# Designing an antibody Fv against a Bacteroidota acyl carrier protein

The target is an acyl carrier protein from Bacteroidota: MKEELLYKIAEILEEDEITIEDELNGFDEWDSLTGLSIIALVDSEYNKTLSNEQIKQFVTVGDLVAFILE

The starting Fv, numbered sequentially along each chain: VH: EVQLVESGGGLMRPGGSLKLSCAASGFTISKNVMSWVRQTPEKRLEWVAYITGPQGEKYYADTEKGRFTISRDNAKNTLYLQLSSLKIEDTAMYYCVRYDTDKGTLDYWGQGTSVTVSS VL: DIKMTQSPSSMYASLGERVTFTCKASQDVRTVVSWFQQRPGKSPKTLIYRTSNLADGVPSRFSGSGSGQDYSLTISSLEYEDMGVYFCLQLRRLPHTFGGGTKLELK

Every structure and effect here comes from comparing computed models, not from measurement.

## The CDR3 loops

VH Asp102 only grazes target Asn25 and Lys56. Does p.Asp102Glu make the binder stick better?

Result: No, predicted binding stays roughly where it was, so Asp102 remains. The longer glutamate forms a salt bridge with target Lys56, but exposure to water may leave that bridge worth little.

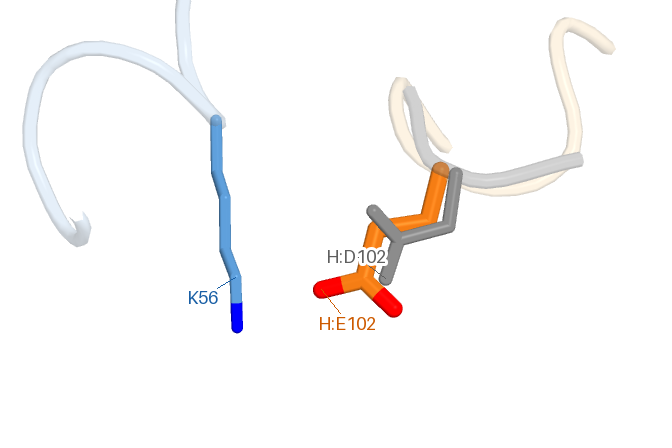
VH p.Asp102Glu beside target Lys56, with the old side chain gray, the new one orange and target residues blue. Only one of the repeated predictions is pictured each time, with dashes for its possible hydrogen bonds; the text counts only contacts that most of the models share.

VL Leu94 rests against target Glu21 and Thr60 and makes a backbone hydrogen bond with Glu21. Is p.Leu94Ile likely to hurt the interaction?

Result: No, it is predicted to help, and this mutant becomes the best design so far. The contacts are unchanged and offer no explanation, though isoleucine's branching near the backbone may steady the loop.

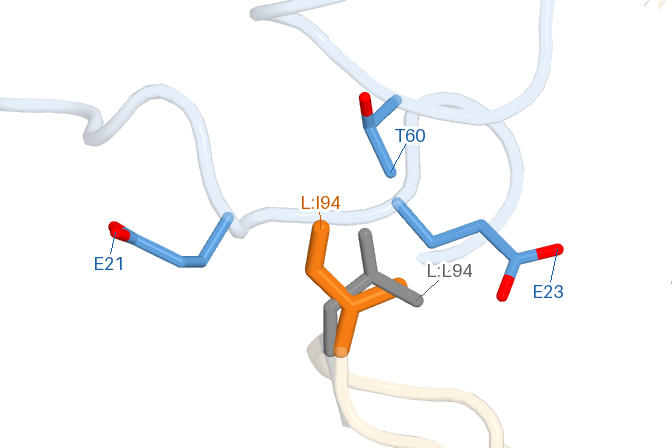
VL p.Leu94Ile with target Glu21, Glu23 and Thr60.

VH Tyr99 hydrogen-bonds to target Glu23 and lies against both it and Val59. Is p.Tyr99Arg worth making?

Result: Probably not; binding is predicted to fall, and Tyr99 stays. The mutant cannot be placed confidently on the target. Arginine could in principle pair with Glu23, but may be a poor replacement for a ring covering Val59.

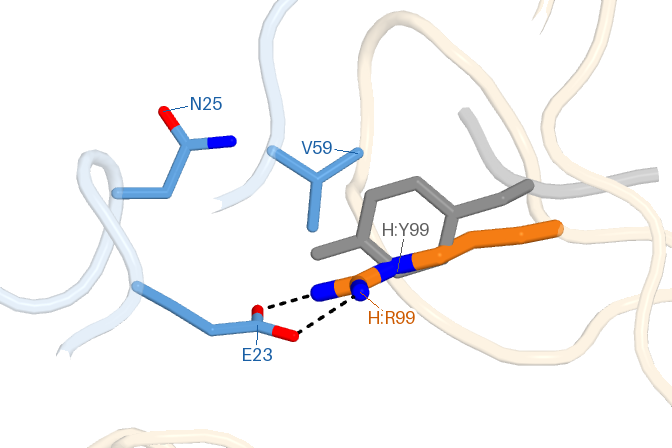
VH p.Tyr99Arg with target Glu23, Asn25 and Val59.

VL Leu91 just brushes target Glu23. Would you class p.Leu91Thr as affinity-enhancing, affinity-reducing or neutral?

Result: Neutral in the prediction, so Leu91 is kept. Threonine is equally marginal to the interface, which probably explains the indifference, although VL Val32 loses touch with target Gly26.

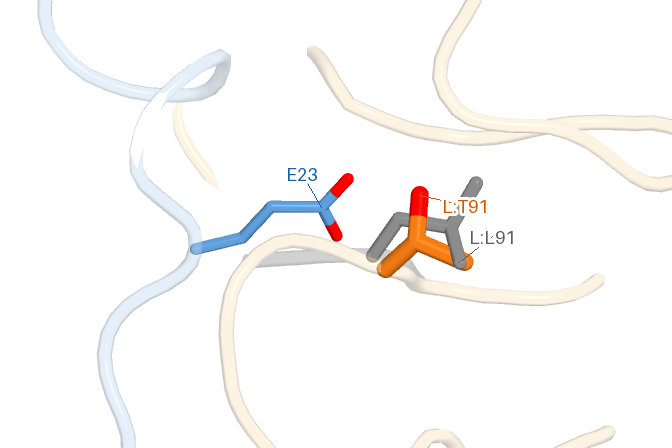
VL p.Leu91Thr with target Glu23.

Return to VH Tyr99, with its ring on target Val59 and its hydrogen bond to Glu23. What does p.Tyr99Lys do to binding?

Result: It weakens predicted binding and is discarded. Again no reliable pose emerges. Taken with arginine, this suggests that a flexible positive side chain cannot match tyrosine here, even beside an acid.

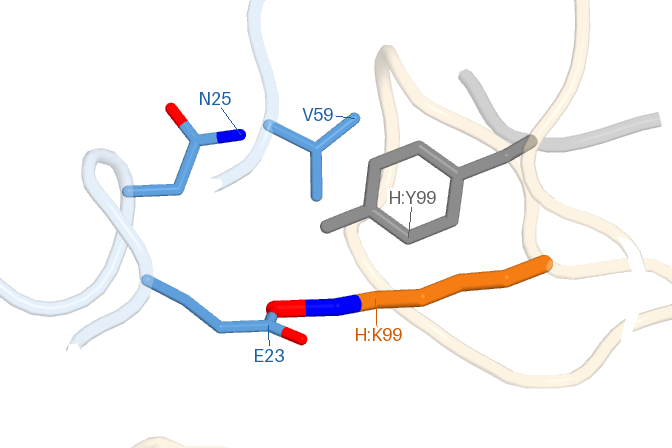
VH p.Tyr99Lys with target Glu23, Asn25 and Val59.

VL Ile94 sits against target Glu21 and Thr60, its backbone bonded to Glu21. What happens to binding with p.Ile94Glu?

Result: Predicted binding drops sharply, and Ile94 stays. The pose is too uncertain to give contacts. Plausibly, the substitution removes nonpolar packing while pushing a negative charge toward target Glu21, Asp22 and Asp63.

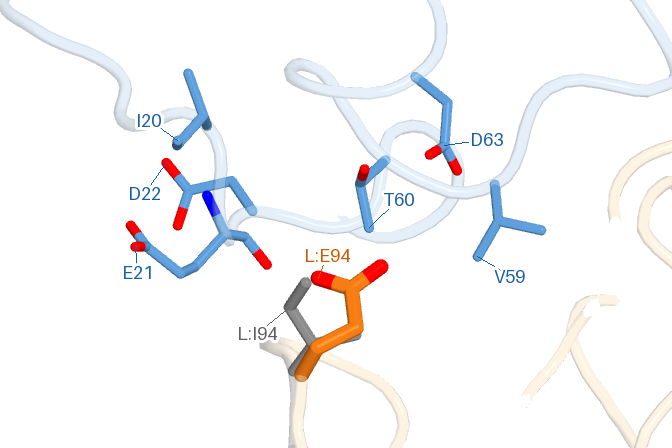
VL p.Ile94Glu laid onto the earlier design's pose, with target Glu21, Asp22, Val59, Thr60 and Asp63.

## The CDR2 loops and VL CDR3

VL Arg50, in CDR2, hydrogen-bonds to the backbone of target Asn25. Does p.Arg50Val give a tighter hold?

Result: No, modelled binding worsens, so Arg50 is retained. There is no trustworthy pose to inspect, but valine's side chain cannot donate that hydrogen bond, and it gives up a charge that may suit this acidic target.

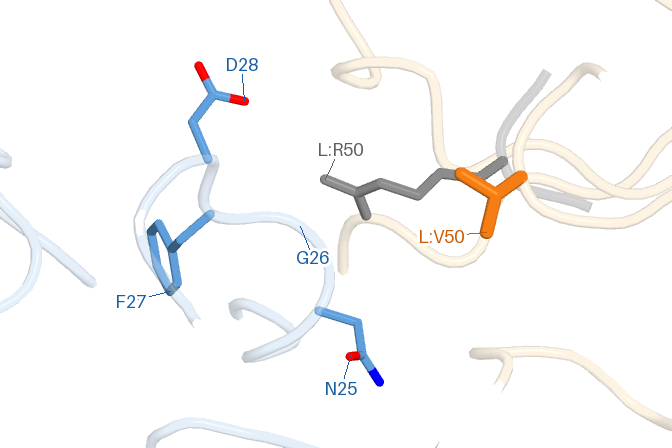
VL p.Arg50Val with target Asn25, Gly26, Phe27 and Asp28.

VH Gln55, in CDR2, leans on target Phe58 and Phe67. Is p.Gln55Phe likely to harm the interaction?

Result: No, the prediction improves, making this the best design so far. The ring keeps those contacts and also reaches target Leu50 and Gln54, probably covering this largely hydrophobic patch more fully. Its neighbors shift too: VH Glu57 meets target Phe58 and moves away from Glu70, while VH Thr52 and Pro54 each give up some packing.

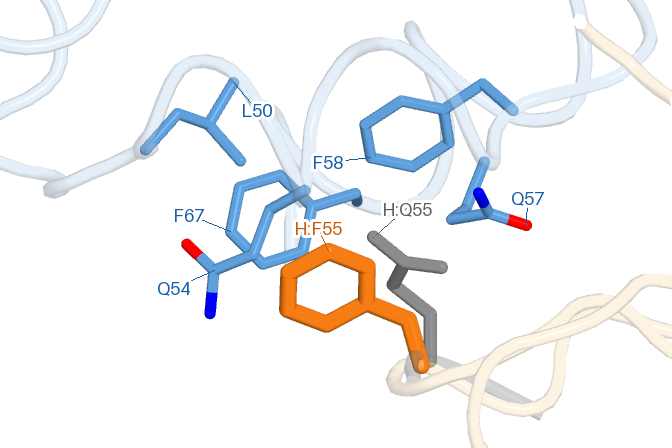
VH p.Gln55Phe with target Leu50, Gln54, Gln57, Phe58 and Phe67.

VL His96, in CDR3, hydrogen-bonds to target Glu23. Is p.His96Trp worth a try?

Result: Probably not; a large loss of binding is predicted, and His96 stays. Tryptophan settles against target Val59 without the bond to Glu23, and contacts rearrange elsewhere, with VH Tyr59 reaching target Gly62 and Asp63. The bulky ring likely both removes a polar anchor and disturbs the fit.

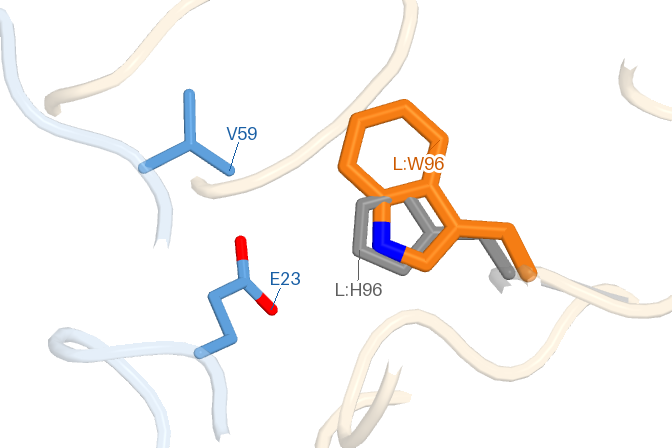
VL p.His96Trp with target Glu23 and Val59.

## VH CDR2

VH Glu57 lies against target Phe58 and Asp63. Is p.Glu57Arg affinity-enhancing, affinity-reducing or neutral?

Result: Affinity-reducing, by prediction, so Glu57 remains. Arginine trades those contacts for packing on target Ala66 and a salt bridge with Glu70, and VL Val32 leaves target Gly26. The lost packing may outweigh the attractive charge pair.

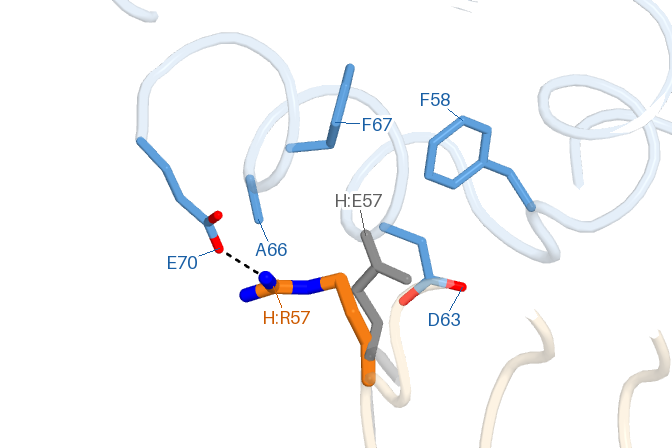
VH p.Glu57Arg with target Phe58, Asp63, Ala66, Phe67 and Glu70.

VH Phe55 spans target Leu50, Gln54, Phe58 and Phe67. What does p.Phe55Leu do to binding?

Result: It weakens binding in the model and is dropped. Leucine still meets the target phenylalanines but falls short of Leu50 and Gln54, while VH Glu57 sits close to the like-charged target Asp63. Being hydrophobic seems insufficient without the ring's reach.

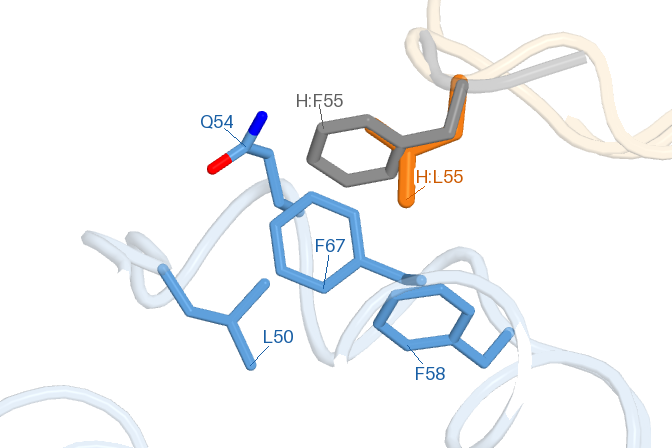
VH p.Phe55Leu with target Leu50, Gln54, Phe58 and Phe67.

With VH Phe55 still covering that patch, what happens to binding in the p.Phe55Asn mutant?

Result: It is expected to go down, so Phe55 is kept. Asparagine hydrogen-bonds to target Glu70 but retains only Phe67 from the patch, and VH Glu57 leaves target Phe58 and nears Glu70. As with glutamine and leucine, less coverage is the likely cost.

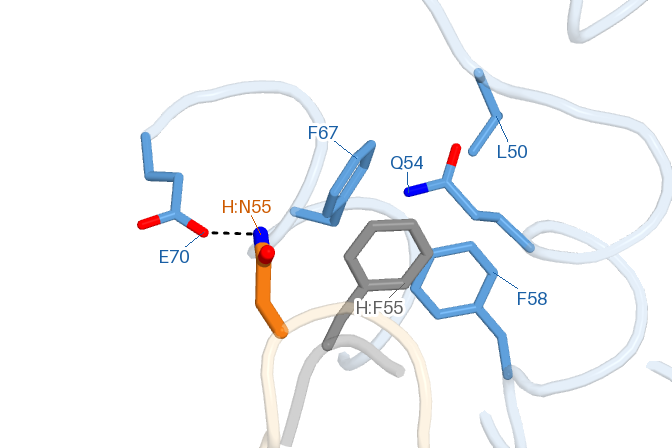
VH p.Phe55Asn with target Leu50, Gln54, Phe58, Phe67 and Glu70.

VH Tyr50 presses against target Val59 and Asp63 and hydrogen-bonds to Asp63. Does p.Tyr50His make the binder stick better?

Result: No, predicted binding is far worse, and Tyr50 stays. Histidine keeps the hydrogen bond and the Val59 contact but no longer packs against Asp63. Other contacts shift, with VH Tyr59 meeting target Gly62. The shorter side chain may force an awkward fit, though these changes only partly explain so large a fall.

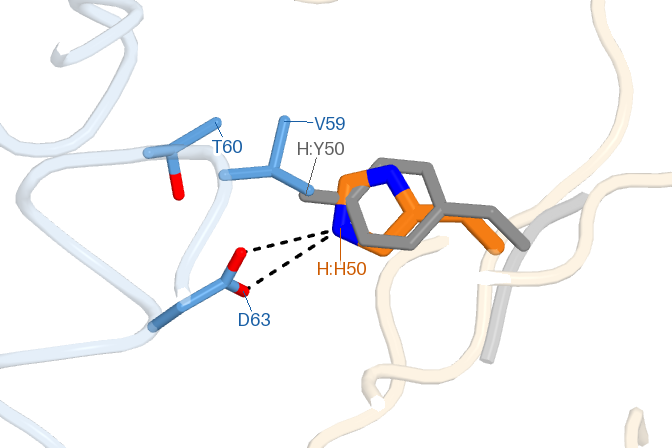
VH p.Tyr50His with target Val59, Thr60 and Asp63.

VH Pro54 rests on target Gln57. Is p.Pro54Phe likely to hurt the interaction?

Result: No, a large gain is predicted, and this mutant is now the best design so far. The ring extends along target Glu53, Gln54 and Gln57. VH Val33 gains packing and a backbone hydrogen bond with target Gln57, and VH Thr52 meets target Asp63 again. Broader coverage probably helps, and removing proline may let the loop seat better.

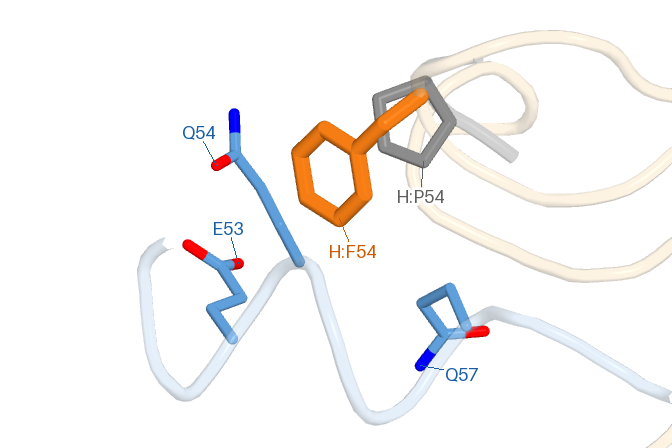
VH p.Pro54Phe with target Glu53, Gln54 and Gln57.

## VL CDR1

VL Val32 sits against target Gly26. Is p.Val32Leu worth making?

Result: Not for binding; little change is expected, so Val32 remains. Leucine also reaches target Asn25, and VL Arg50 gains a hydrogen bond to that residue, but VH Val33 loses its backbone bond to target Gln57. These changes may cancel.

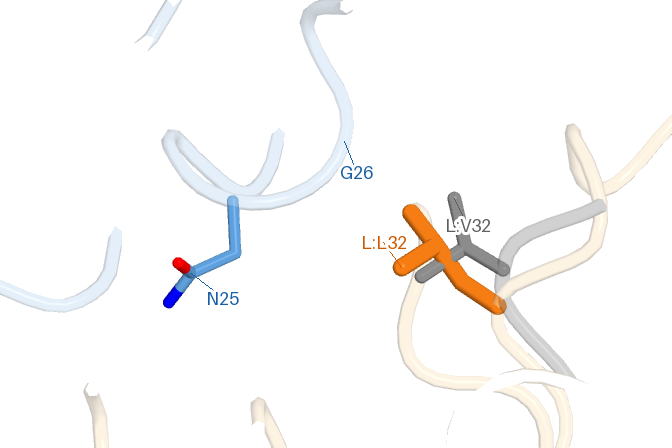
VL p.Val32Leu with target Asn25 and Gly26.

## The whole interface

The best design overall carries VH p.Pro54Phe/p.Gln55Phe and VL p.Leu94Ile. It has a confidently modelled interface and is predicted to bind far better than the starting Fv.

Its sequence: VH: EVQLVESGGGLMRPGGSLKLSCAASGFTISKNVMSWVRQTPEKRLEWVAYITGFFGEKYYADTEKGRFTISRDNAKNTLYLQLSSLKIEDTAMYYCVRYDTDKGTLDYWGQGTSVTVSS VL: DIKMTQSPSSMYASLGERVTFTCKASQDVRTVVSWFQQRPGKSPKTLIYRTSNLADGVPSRFSGSGSGQDYSLTISSLEYEDMGVYFCLQLRRIPHTFGGGTKLELK

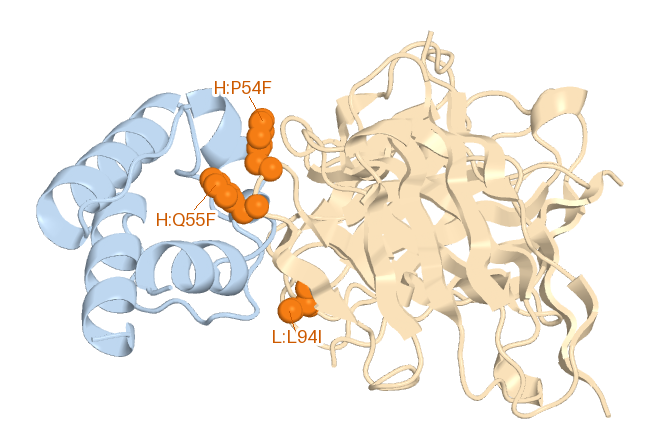
The final complex, with the target pale blue, the binder pale orange and side chains that differ from the start as orange spheres.

The predictions favor broad aromatic rings at VH 54 and 55, one along target Glu53, Gln54 and Gln57, the other over Leu50, Phe58 and Phe67. They favor tyrosine at VH 50 and 99, where packing on target Val59 comes with a hydrogen bond to Asp63 or Glu23.

On the VL side, they favor nonpolar isoleucine at 94 against target Glu21 and Thr60, compact histidine at 96 for Glu23, and arginine at 50 for the Asn25 backbone. VL Arg30, Arg92 and Arg93 form modelled salt bridges with target Glu15, Glu21 and Asp22, but were never varied. VH 102, VL 32 and VL 91 tolerate the substitutions tried.

The predictions argue against an acid at VL 94, tryptophan at VL 96, and smaller side chains at VH 50, VH 55 or VL 50. Although the target is acidic, they also disfavor trading existing packing for positive charge at VH 57 or 99.